Antibody swaps against a maltose acetyltransferase domain-containing protein

The target was a maltose acetyltransferase domain-containing protein from Salinivibrio.

Target sequence: MTEFEKMQRGLPYCPADQELTLFRYAARRLCQQFNRLDPEDASSLNIVTTKLFAHIGDNVEIDAPFFCHYGMNIGIGSNVSVGPNCTILDGAHVSVGDNVSIGPTLGSIPRAIAYYR

Starting antibody Fv, numbered sequentially along each chain: VH: QVQLKQSGPGLVQPSQSLSITCTVSGFKRISPAIHWVRQSPGKGLEWLGVIVNENNPSYNTPFTSRLSINKDNSKSQVFFKMNSLQSNDTAIYYCARYESPPSPPFDYWGQGTLVTVSA VL: DILLTQSPVILSVSPGERVSFSCRASQSVLAEVHWYQQRTNGSPRLLIKYAFFVESGIPSRFSGSGSGTDFTLSINSVESEDIADYYCQQGKSLYYTFGAGTKLELK

Structure prediction before any mutation:
């Protein structure tokens, strides 16, 4: 069983594994690309988030900078707003549900991160 | 177990539109991204675009003005439409997806749809 | 766009020989190169991901190496079922690109 397969099954795994290390480097480069793109370049941002996340719903806005470890363990629903400086350490599956706001806001807007598998 | 099945006409008249449906089954995750790639004798394999969900397609720059990709999650179908075909658009058209980590290879491919643009 | 140049265009070999397929990128793609096999009338099949990692179900005679700009796919003992076209693909840039392919044929 590969370390990636162990990760996907929620078993103990070695993060220093060569394949997992290459996956983290790929995700880091995608995050760097996302963070350098013009915020008005919706087409390029969509391509990057498609490469990065396991899935992403409609009407999702993510403000740079954003960081994550793997990306492919993150699922994002629809109508989601993610404020700047969000970091998701997705060594396991992470789900963001629909109609969620994450990050700094003016006033009393609640934040929520929902996890499910 | 994952399957991508393609349907659509194979012969198209010049200046007309091409429509292909990709039906996706057997996947474990909600609403996977579906990519489109064509293969022609002149240009080989070319990435055309991607759709993640029903409202956010992205296209490779040369195809932006004439390519439209749509998705119906209730039917697990992706619809590929390209307008104003010319003879150099004769190619095999594939839908493909990836399930691998970031910077992913295309690990599942449809059977391909041969499209011939007659003179 | 990142241009991938594959060489040679055609490899003609006898069964049991070792062969190597070359893929050269116009700029560094680090290790983000993937290799595909396509048999006549078939769809592309993923062989190797991230330059080195052999996909599940692929025979052990296939291997990959390289990083940066120079990549190699190898078959250490060619079998008749290996007659196909072989393509490299880079995943580093926004727009994916493919090499023009190398045809493997038997003498």
């Amino acid at each position: 069983m590969t370390e990636f397969e162990k990760m996907q099954r929620g078993l103990p795994y070695c993060p220093a594994d060569q394949e997992l290390t290459l996956f983290r480097y790929a995700a880091r480069r995608l995050c760097q690309q996302f963070n350098r793109l013009d915020p008005e370049d919706a087409s390029s941002l969509n391509i990057v988030t498609t490469k990065l996340f396991a899935h992403i719903g409609d009407n999702v806005e993510i403000d740079a900078p954003f960081f994550c470890h793997y990306g492919m363990n993150i699922g994002i629903g629809s109508n989601v707003s993610v404020g700047p400086n969000c970091t998701i350490l997705d060594g396991a599956h992470v789900s963001v549900g629909d109609n969620v706001s994450i990050g700094p806001t003016l006033g009393s807007i609640p934040r929520a991160i929902a996890y499910y598998r | 177990q994952v399957q991508l099945k393609q349907s659509g006409p194979g012969l198209v008249q010049p200046s007309q539109s091409l429509s292909i449906t990709c039906t996706v089954s057997g996947f474990k995750r909600i609403s996977p991204a579906i990519h489109w790639v064509r293969q022609s004798p002149g240009k080989g394999l070319e990435w055309l675009g991607v759709i993640v969900n029903e409202n956010n397609p992205s296209y490779n720059t040369p195809f932006t003005s004439r390519l439209s990709i749509n998705k119906d999650n209730s039917k697990s179908q992706v619809f590929f439409k390209m307008n104003s075909l010319q003879s150099n658009d004769t190619a095999i058209y594939y839908c493909a997806r990836y399930e691998s980590p970031p910077s992913p290879p295309f690990d599942y491919w449809g059977q391909g749809t041969l499209v011939t643009v007659s003179a | 766009d990142i241009l991938l140049t594959q060489s040679p265009v055609i490899l003609s070999v006898s069964p049991g020989e070792r062969v190597s397929f070359s893929c050269r990128a116009s700029q560094s793609v680090l290790a983000e190169v993937h290799w595909y096999q396509q048999r006549t009338n078939g769809s592309p099949r993923l062989l190797i991901k991230y330059a080195f990692f052999v996909e599940s179900g692929i025979p052990s005679r296939f291997s990959g190496s390289g990083s940066g700009t120079d990549f190699t796919l190898s078959i250490n003992s060619v079998e008749s079922e290996d007659i196909a076209d072989y393509y490299c693909q880079q995943g580093k840039s926004l727009y994916y690109t493919f090499g023009a392919g190398t045809k493997l044929e038997l003498k």

All structures and outcomes below are predictions from a structural model, and none was verified by experiment.

The first mutant, VH S31H with VL L94R, was expected to be a much weaker binder than the starting sequence. VH S31 had only grazed target H55, while VL L94 had rested against target S44 and I47. The mutant could not be placed reliably on the target, so its contacts were unknown. A charged arginine may have been a poor neighbour for that nonpolar isoleucine, but the two swaps were not separated.

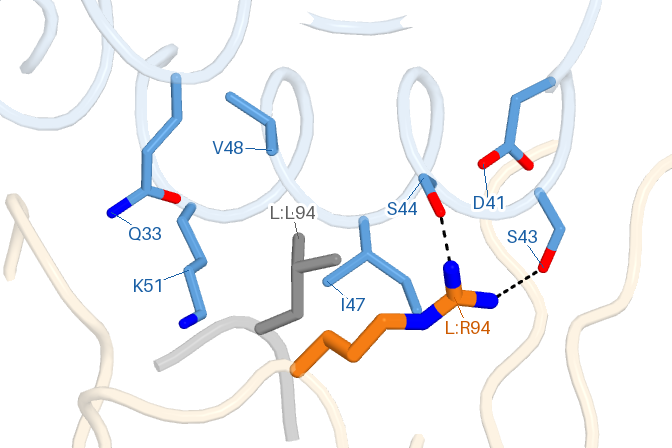
VL L94R near target S44, I47 and K51, with the old side chain in gray, the new one in orange and target residues in blue. Throughout, dashed lines are the polar contacts of just the one model drawn; the description keeps to bonds found in a majority of the models.

Pairing VH S31Y with VL L30Y was predicted to strengthen binding. VH Y31 grazed target H55 as the serine had, and VL Y30 took over the leucine's contact with target R29. Elsewhere, VL F52 came to lie against target L22. An aromatic ring can offer arginine a broad face, which may have helped, though neither swap could be credited alone. This mutant became the parent sequence.

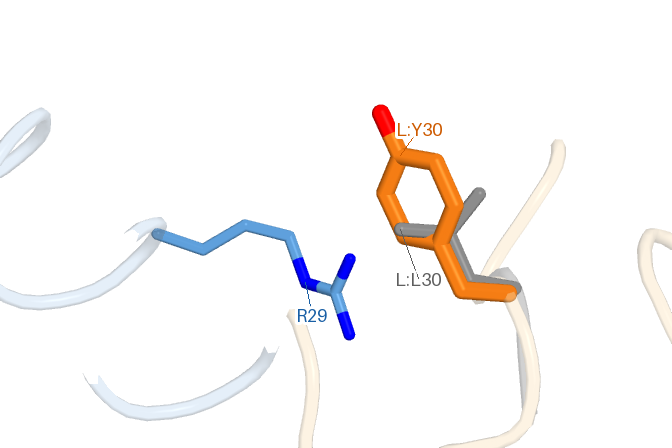
VL L30Y beside target R29.

VH P57L with VL Y30D was predicted to weaken binding relative to the new parent sequence. Proline and leucine at VH 57 both only brushed target N46. VL D30 stayed against target R29 and added a salt bridge to it, but VH W47 lost target I47 and VH N53 lost its packing against target G57. The charge pair apparently did not make up for the other changes, and the parent sequence was kept.

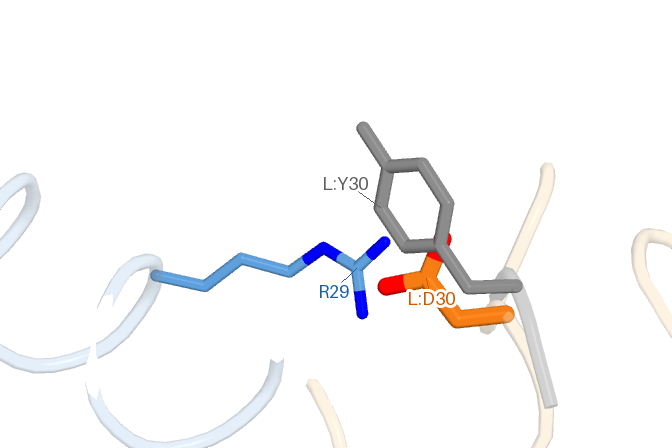
VL Y30D beside target R29.

The mutant carrying VH R29S and VL L94N was expected to be a much weaker binder. VH R29 had leaned on target A54, whereas serine found no lasting partner. VL N94 still met target I47 and hydrogen-bonded to target Q33, but gave up the leucine's contact with target S44. Both polar replacements at VL 94 had now fared badly, suggesting a preference for a hydrophobic side chain, although each came with another swap.

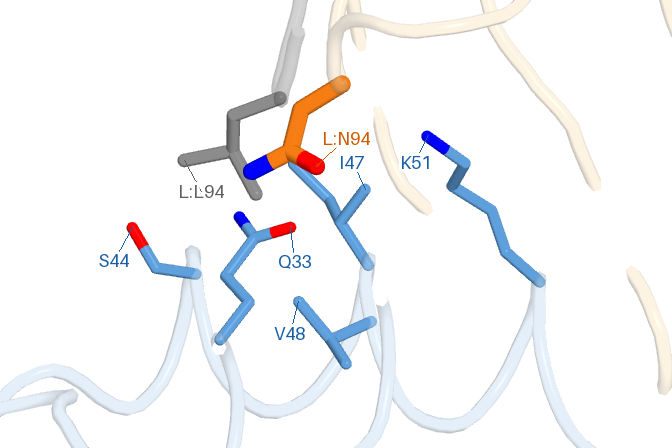
VL L94N among target Q33, S44 and I47.

Together, VH N53W and VH P101F were predicted to weaken binding greatly. VH N53 had hydrogen-bonded to the backbone of target G57 and fitted against target G57 and D58; tryptophan held none of this. VH F101 traded the proline's contact with target M72 for target F23 and A26, plus a backbone hydrogen bond with target K51. The tryptophan was perhaps too bulky to sit so close to the target's loop.

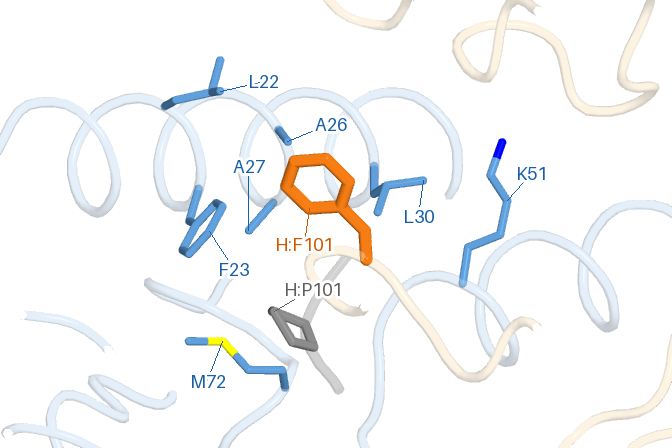
VH P101F with target F23, A26, K51 and M72.

A weaker binder was expected from VH E54N with VL Y95W. VH E54 had placed its negative charge near target D58, and the neutral asparagine settled against that residue. VL W95 met target I47 just as the tyrosine had. These local contacts did not explain the result, though the loss of the hydrogen bond from VH N53 to target G57 may have contributed.

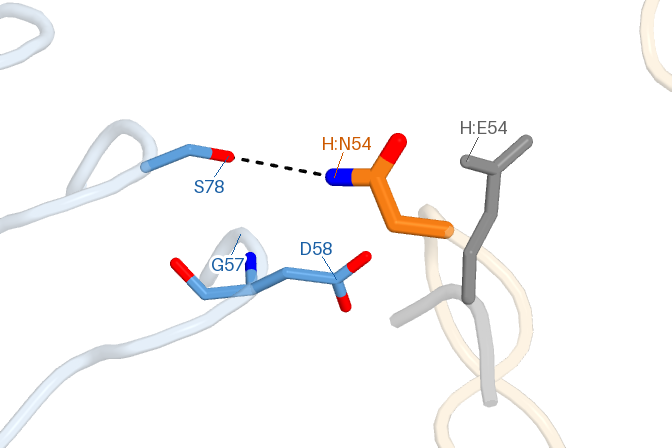
VH E54N near target G57 and D58.

Swapping in VH S58T and VL F53V was predicted to weaken binding. VH S58 had hydrogen-bonded to target N46 and the backbone of target S43; threonine lost both bonds and kept only the contact with target I47. VL F53 had spanned target Q18, E19 and L22, of which the smaller valine reached only E19. Threonine's extra methyl may have misdirected its hydroxyl, and valine probably covered too little of the helix.

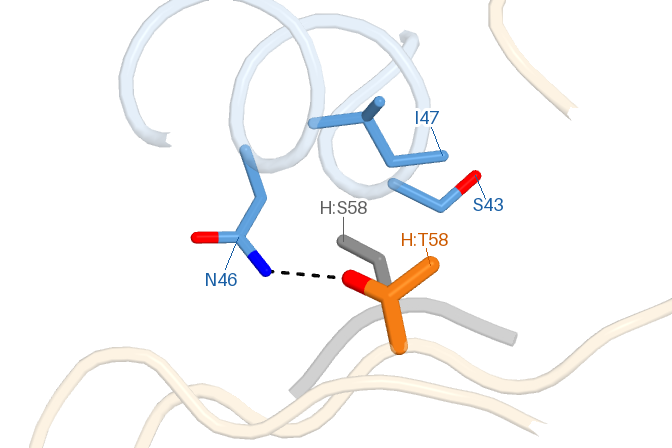
VH S58T with target S43, N46 and I47.

The combination of VH P102E and VL F53R was expected to be a far weaker binder. VH P102 had sat against target A26 and M72, while glutamate touched target F4 instead. VL R53 formed a salt bridge with target E19 but lost the phenylalanine's broad packing. Both swaps put charges on partly nonpolar surfaces, which plausibly cost more than the salt bridge returned.

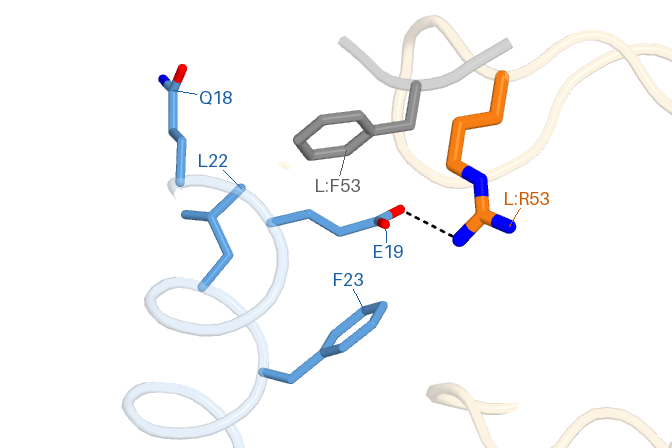
VL F53R beside target Q18, E19 and L22.

VH A33G with VH N56Y was predicted to weaken binding. Glycine lost the alanine's faint contact with target T50. VH N56 had bonded to target N46 through its backbone; the tyrosine also hydrogen-bonded to that residue and lay against it and target I56. However, VH W47 left target I47 and VH N53 lost its bond to target G57, so fitting the ring may have disturbed its neighbours.

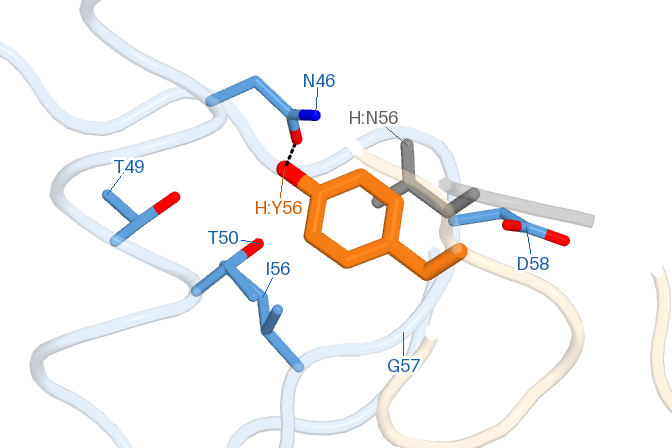
VH N56Y near target N46 and I56, with the old binder laid onto the new pose.

With VL E32R and VL Y96V, the antibody was expected to be a much weaker binder. VL E32 had formed a salt bridge with target R29, and VL Y96 had lain against target K51. No dependable binding arrangement emerged for the mutant. Reversing the charge would set arginine against arginine, and valine would offer the lysine less surface; either could have been responsible.

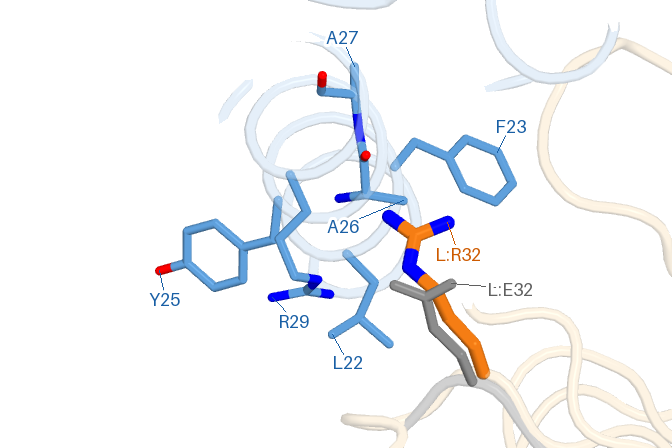
VL E32R near target A26 and R29, with the mutant laid onto the pose of the parent sequence.

VL F52Y plus VL Y95L was predicted to weaken binding sharply. VL F52 had covered target L22 and VL Y95 had covered target I47, and neither replacement kept a stable contact. The added hydroxyl may have been unwelcome beside the target's leucine, and VL L95 may have lacked the reach of tyrosine or tryptophan.

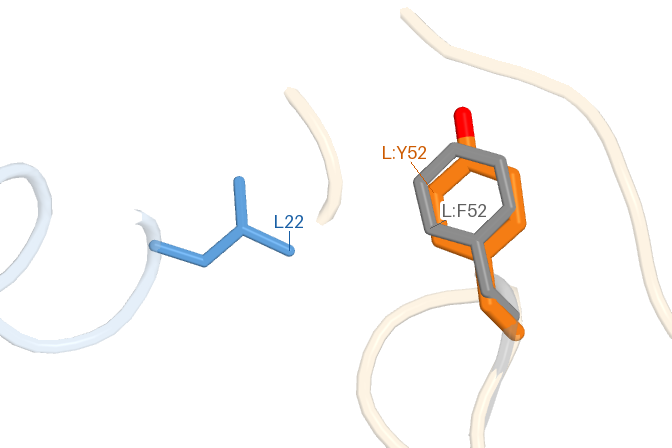
VL F52Y beside target L22.

VH N56Y, this time with VL A31I, was expected to give a much weaker binder. VH Y56 kept the backbone bond to target N46 and touched target A42, while VL I31 lost the alanine's contact with target L22. The antibody shifted on the target, and the salt bridge between VL E32 and target R29 broke. Isoleucine may have been too large for the space that alanine filled.

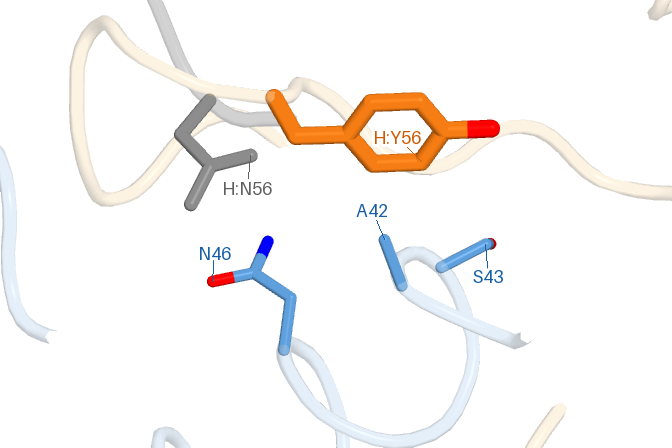
VH N56Y with target A42, S43 and N46.

Combining VH N56Y with VL F53E was predicted to weaken binding greatly. The tyrosine rested on target N46 without the former backbone bond. VL E53 replaced the ring's packing against target Q18, E19 and L22 with a negative charge close to that same glutamate, where repulsion was likely. Valine, arginine and glutamate at VL 53 had all shed packing, which pointed to the value of the ring, though none was tested alone.

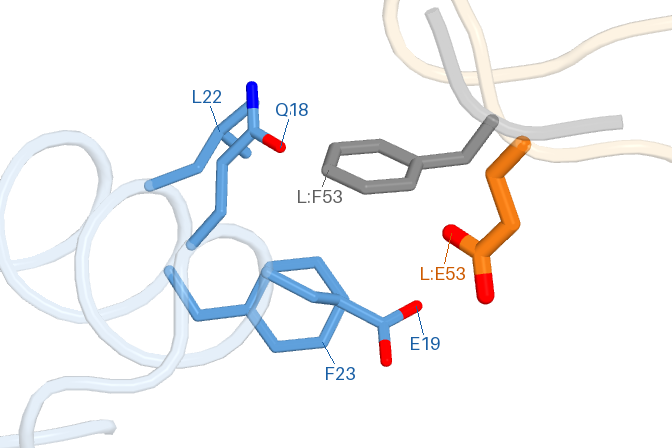
VL F53E beside target Q18, E19 and L22.

VH N53S with VH P101G was predicted to strengthen binding. Serine stayed against target G57 and D58, hydrogen-bonding to the latter where asparagine had bonded to the backbone of the former. VH G101 only skimmed target K51 and M72, whereas proline had packed against the methionine. VH N55 also gained hydrogen bonds to target D58, and VH I30 met target H55. The smaller residues may have let the loops settle more closely, though their separate shares were unknown. Both swaps were kept.

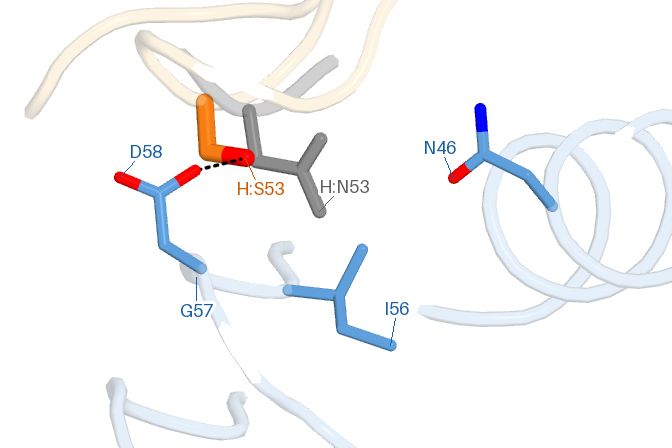
VH N53S near target G57 and D58.

This mutant was the best overall, carrying VH S31Y, N53S and P101G together with VL L30Y. It was expected to be a much stronger binder than the starting sequence, and its interface was modelled with confidence.

Final sequence: VH: QVQLKQSGPGLVQPSQSLSITCTVSGFKRIYPAIHWVRQSPGKGLEWLGVIVSENNPSYNTPFTSRLSINKDNSKSQVFFKMNSLQSNDTAIYYCARYESGPSPPFDYWGQGTLVTVSA VL: DILLTQSPVILSVSPGERVSFSCRASQSVYAEVHWYQQRTNGSPRLLIKYAFFVESGIPSRFSGSGSGTDFTLSINSVESEDIADYYCQQGKSLYYTFGAGTKLELK

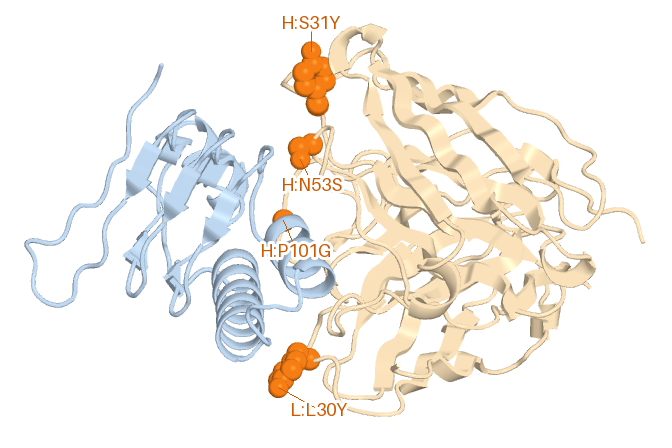
The whole final complex, with the target in pale blue, the antibody in pale orange and side chains that differ from the start as orange spheres.

Since swaps always came in pairs, preferences at single positions remained inferences. Along the target helix from Q18 to R29, the predictions favored aromatic cover from VL Y30, Y50, F52 and F53, compact nonpolar residues at VL A31 and VH P102, and an acidic VL E32 opposite target R29. Around target I47 and K51, they favored keeping the hydrophobic and aromatic side chains of VL L94, Y95 and Y96 and VH W47, with VH S58 hydrogen-bonding to target S43 and N46. At the target loop holding G57 and D58, they favored small polar residues, VH S53 and N55, with the serine accompanied by glycine at VH 101.

The predictions disfavored mutants with bulky rings at VH 53, 56 or 101, polar or charged replacements at VL 53, VL 94 or VH 102, or a reversed charge at VL 32. They also favored preserving the existing packing over adding a salt bridge at its expense.